# Fitting a helical minibinder to a clostridial oxidase-like domain

The target is a pyridoxamine 5'-phosphate oxidase N-terminal domain-containing protein from Clostridia. Its site is a largely nonpolar stretch of β-strands bordered by loops, and the binder is a 78-residue, three-helix miniprotein.

Target sequence: MVITQEIKDTIAKAPFVPITTVSAQGEPHMIVVGKVAEIRDEDILGFGIYKMEVTQQNIKANGMMQVVIATMDGGPKGFRLSGKACIEEKLVLFKAEKVEMLL

Starting binder: MKKIKKKLKKLFKENAKYFPFLENFVGVPYSPEEIAEIMANSLIEELEEQEDEEEIEELLENAEEIVEFSKEIYKILQ

On the target, M30, V32 and V68 lie in the strands, while P15, F16, Y50, K51, M72, P76 and L103 belong to the loops. All structures and binding outcomes here are computer predictions, not measurements. Each round mutates the baseline, the best design up to that point.

## 1. M39L + S42D

This pair brings a large predicted loss. In binder helix 2, M39 rests against target F16, whereas leucine meets target V32. Aspartate 42 keeps the serine's hydrogen bond to the V32 backbone but not its packing, and the salt bridge from binder E48 to target K51 disappears. Placing a charge beside a nonpolar strand may be costly, though the two effects cannot be separated.

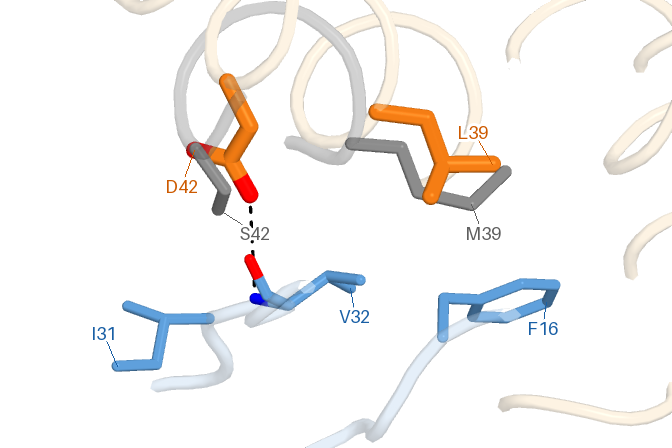
S42D and M39L beside target F16, I31 and V32, with old side chains gray, new ones orange and target residues blue. In every panel, a dashed line is a polar contact in that particular model; the description keeps to bonds found in a majority of the models.

## 2. L22S + I38L + E46F

The result is a large predicted loss, with no reliable placement of the binder. In the baseline, L22 of helix 1 covers target F16 and P18, I38 meets target M30, and E46 only grazes target G34. A small, polar serine plausibly leaves the F16 patch uncovered, but either helix 2 mutation could contribute.

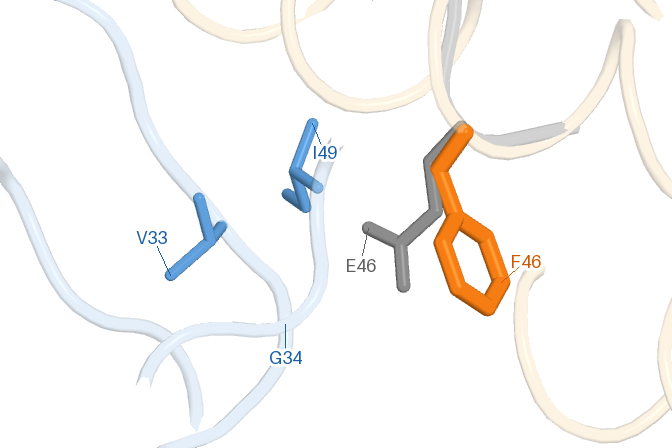
E46F laid onto the baseline pose, near target V33, G34 and I49.

## 3. E46D + E49D + N62T

A predicted loss follows. The shorter acids both find partners: binder D46 touches target Y50, and D49 forms a salt bridge with target K51. In helix 3, however, threonine gives up the hydrogen bond from N62 to the target P15 backbone. Binder V26 also loses its bond to target Q66, and M39 leaves target F16. These losses apparently outweigh the new ion pair.

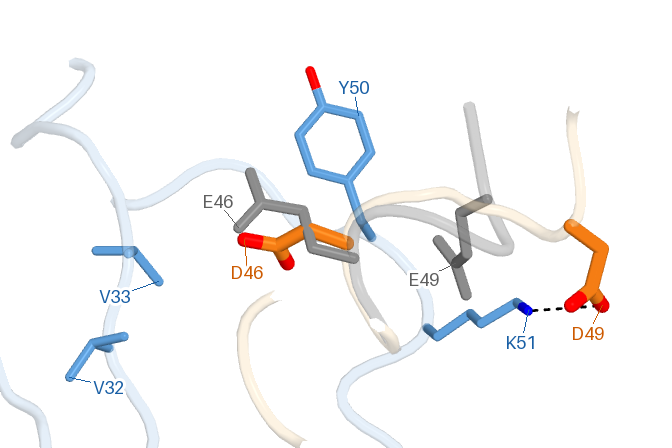
E49D and E46D near target Y50 and K51, with the old binder laid onto the new pose.

## 4. V26T + N62L + I73M

Together these give a large predicted gain and become the baseline. Leucine 62 trades the hydrogen bond to target P15 for packing against target F16 and G34, and methionine 73 reaches target L103 where isoleucine touched M72. Threonine 26 retains the backbone hydrogen bond to target Q66 but sheds valine's contacts with target T20 and M30. Binder L43 also settles on target V32. Better nonpolar coverage by helix 3 is a reasonable explanation, although no mutation is tested alone.

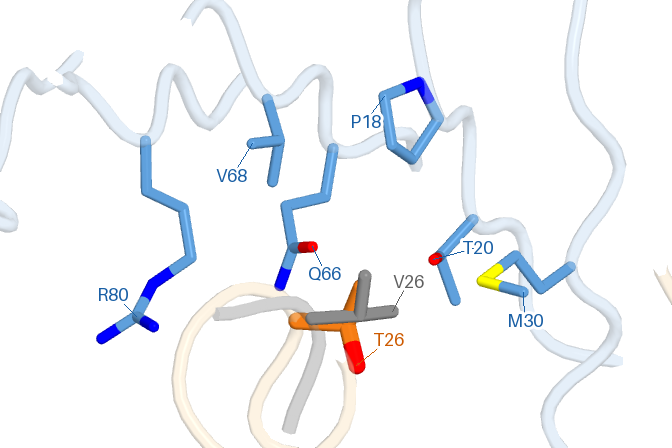
V26T among target T20, M30, Q66 and R80.

## 5. V28P + L62N + I76L

Predicted binding is essentially unchanged, so the baseline stays. The binder's new loop proline touches target T20 as well as target P28, and leucine 76 meets target M72 and P76 just as isoleucine does. Asparagine 62 recovers its bond to the target P15 backbone at the expense of leucine's packing. Either L62 is not essential to the previous gain, or the other mutations compensate for its removal.

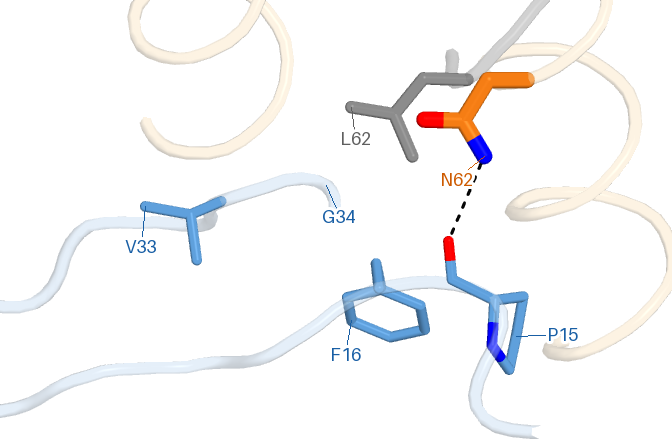
L62N beside target P15, F16 and G34.

## 6. F25W + Y30F

These aromatic exchanges produce a large predicted loss. Tryptophan 25 preserves the contacts with target V68, R80, L102 and L103 and adds A70. In the binder loop, phenylalanine 30 loses tyrosine's hydrogen bonds to the backbone of target P28 and M30, along with its packing on M30, and touches only P28. A weaker loop attachment may be responsible, or the bulkier ring at 25 may fit poorly despite its extra contact.

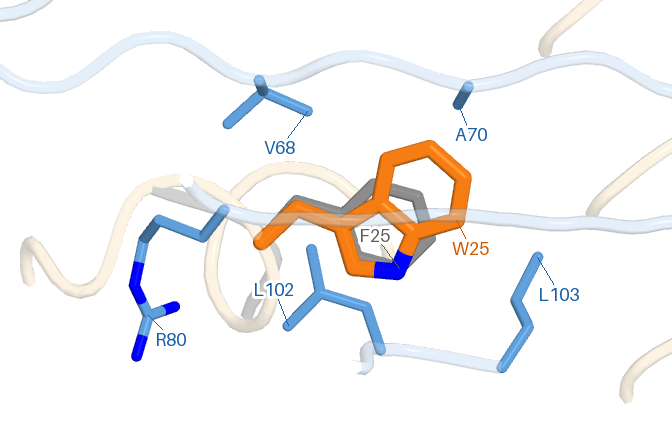
F25W among target V68, A70, R80, L102 and L103.

## 7. L43F + E65D

The variant suffers a large predicted loss, and its pose shifts. Phenylalanine 43 still lies on target V32, while aspartate 65 meets target F16 where glutamate only brushed P15. Farther away, binder F25 loses its hold on target R80, L102 and L103. One reading is that the larger ring at 43 levers the binder out of position.

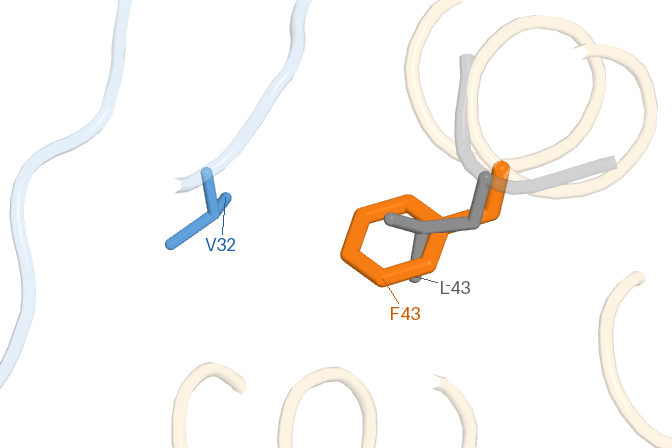
L43F at target V32, with the old binder laid onto the new pose.

## 8. E45K + E72D

A large predicted loss accompanies a different pose. Binder E45 lies against target Y50 and K51 and accepts a hydrogen bond from the target M52 backbone; lysine ends up at target H29. Its side chain cannot accept that bond and may be repelled by K51, making the charge reversal the likelier cause. Binder position 72 merely goes from grazing target M72 to resting on it.

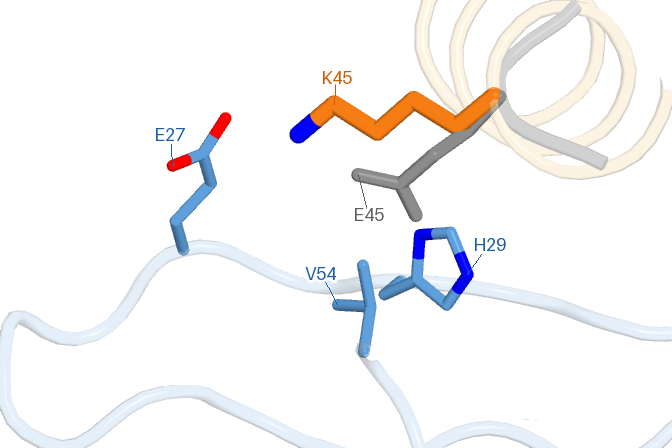
E45K near target E27, H29 and V54, with the old binder laid onto the new pose.

## 9. E65F + F69W

Enlarging these helix 3 residues leads to a predicted loss. Phenylalanine 65 makes fuller contact with target P15, and tryptophan 69 keeps the same target partners as phenylalanine: P15, F16, A70, T71 and M72. Meanwhile, binder L62 leaves target G34 and L43 leaves target V32. The added bulk may disturb neighboring packing.

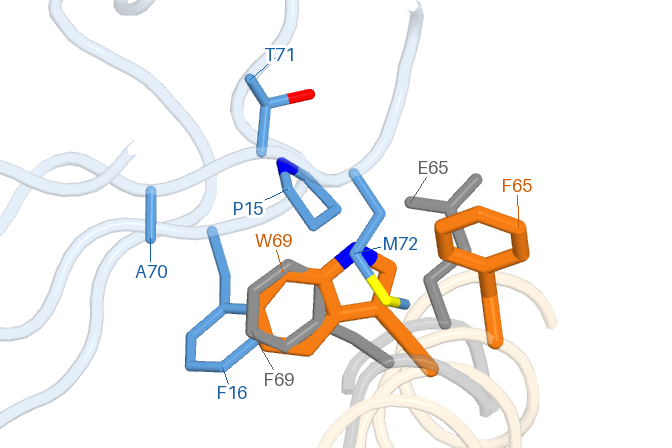
F69W and E65F against target P15, F16, A70, T71 and M72.

## 10. Y30W + E65K

This pair yields a predicted gain and is carried forward. Tryptophan 30 gives up tyrosine's hydrogen bonds but spreads across target P28, H29 and M30. Lysine 65 leans on target P15, and binder M39 and I66 gain contacts with target M30 and V32, respectively. Comparison with round 6 suggests that a broad ring can replace the hydroxyl's bonds where phenylalanine cannot, although both rounds include a second mutation.

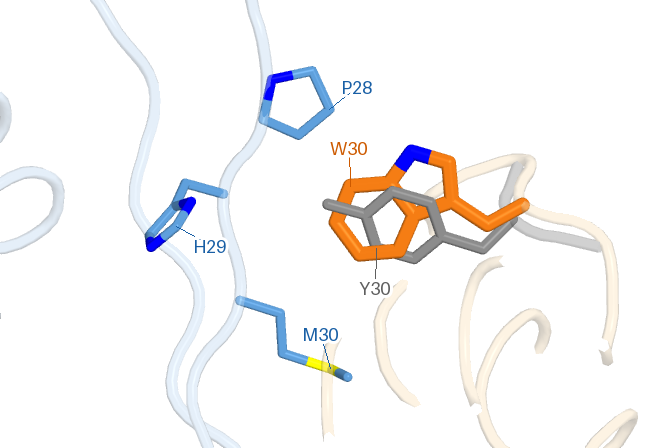
Y30W along target P28, H29 and M30.

## 11. L22Y + M39S + L43F

The predicted loss is large, and no dependable pose emerges. In the baseline, L22 touches target F16, M39 spans target M30 and V32, and L43 also covers V32. Serine probably strips cover from the strand, while the two rings may crowd their neighbors. L43F has now appeared in two large losses, though never alone.

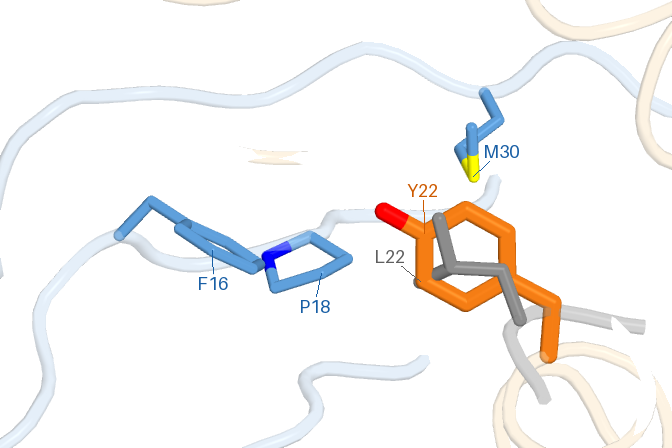
L22Y near target F16, P18 and M30.

## 12. M39V + F69L

Shortening both side chains causes a large predicted loss and leaves the binder's position uncertain. Valine lacks the reach that lets M39 span target M30 and V32. Leucine lacks the flat face that F69 fits between target P15 and F16 on one side and A70 to M72 on the other. Nonpolar character alone seems insufficient at one or both positions.

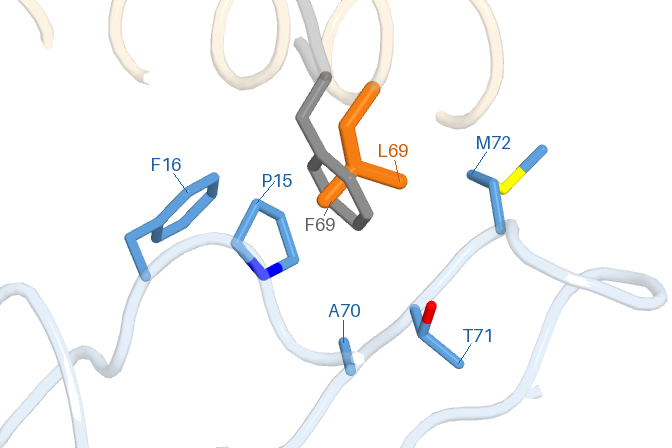
F69L among target P15, F16, A70, T71 and M72.

## 13. W30L + E72F + M73F

Here the outcome is a large predicted loss, without a trustworthy complex. Leucine presumably cannot match the spread of W30 over target P28 to M30. In helix 3, rigid rings replace E72, which skims target M72, and flexible M73, which touches target M72 and L103. Lost coverage and crowding are both possible.

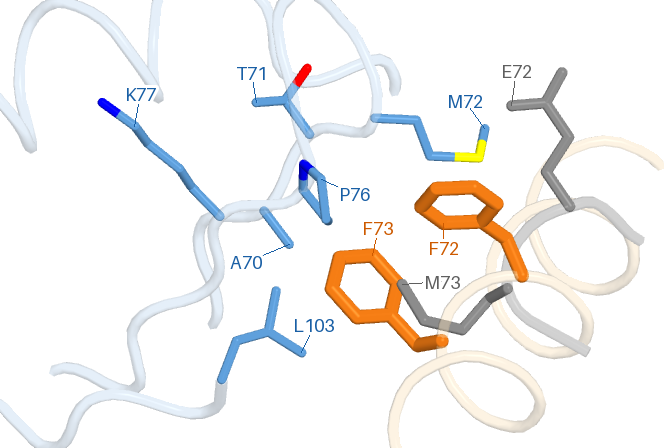
M73F and E72F near target M72, P76 and L103.

## 14. F21Q + F69V

These mutations bring a large predicted loss, and the binder finds no convincing placement. Binder F21 has only glancing contact with target F16, whereas F69 is surrounded by target residues. Valine probably underfills that space, consistent with round 12, although F21 could also help hold the binder's own fold.

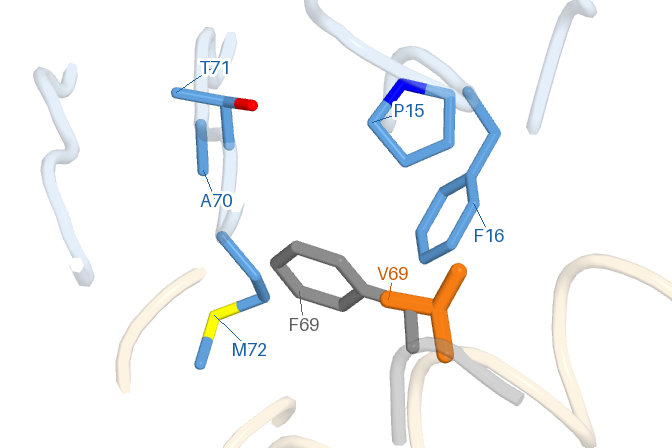
F69V among target P15, F16, A70, T71 and M72.

## 15. F21W + S42A

A large predicted loss results. Tryptophan 21 presses on target F16, while binder L22 moves from F16 to target P18. Alanine 42 still touches target I31 but has no hydroxyl to bond with the target V32 backbone. Binder I38 and L43 also release target M30 and V32, suggesting that the serine helps align helix 2 along the strand, though the tryptophan may share the blame.

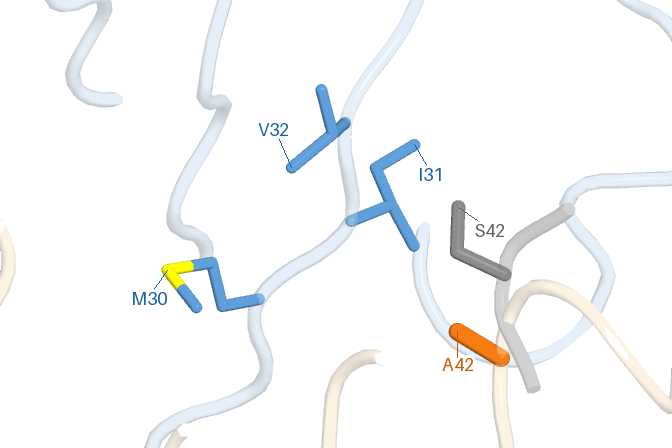
S42A beside target M30, I31 and V32.

## 16. E49A + I76F

The pair earns a predicted gain and becomes the baseline. Alanine 49 keeps glutamate's contact with target Y50 but drops K51, which still pairs with binder E48. Phenylalanine 76 meets target M72 and P76, as isoleucine does. The contacts do not explain the gain; the ring may simply cover the same loop more fully.

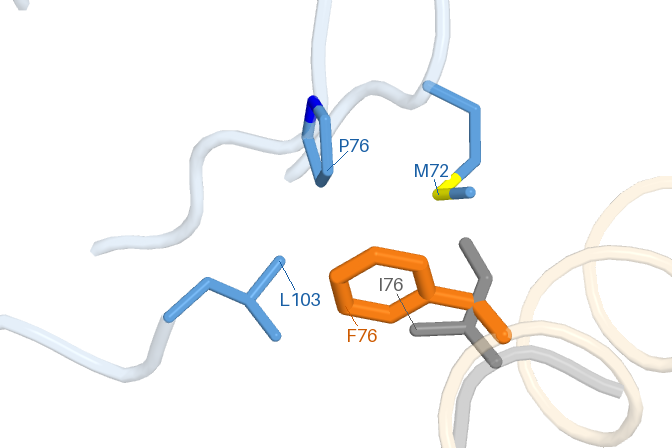
I76F near target M72, P76 and L103.

## What the target asks of a binder

The best design carries V26T + Y30W + E49A + N62L + E65K + I73M + I76F. It shows a large predicted gain over the start, with a confidently modelled interface.

Final binder: MKKIKKKLKKLFKENAKYFPFLENFTGVPWSPEEIAEIMANSLIEELEAQEDEEEIEELLELAEKIVEFSKEMYKFLQ

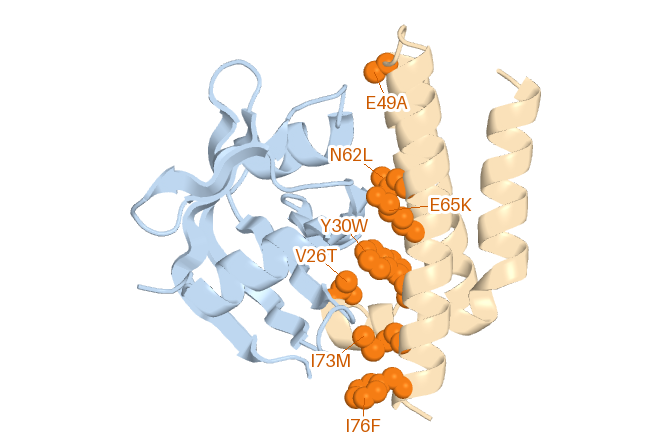
The final complex, with the target pale blue, the binder pale orange and side chains that differ from the start as orange spheres.

The predictions favor well-fitted nonpolar coverage, though each preference is inferred from combined mutations. Aromatic side chains suit binder position 30 over target P28 to M30, position 69 between target F16 and M72, and position 76 against target M72 and P76. Tryptophan is favored at 30 and phenylalanine at the other two, as it is at 25, which covers target V68, L102 and L103. Aliphatic residues fill in between: M39 and L43 on target V32, L62 on target F16, and M73 reaching target L103.

The favored designs also keep their polar anchors. Binder S42 bonds to the target V32 backbone, acidic E45 and E48 engage the region around target K51, and binder residues 24 to 26 make backbone hydrogen bonds with target R80 and Q66. The predictions argue against shrinking positions 39 or 69, adding bulk at 25, 43 or 69, replacing L22 or S42, and placing a positive charge at 45.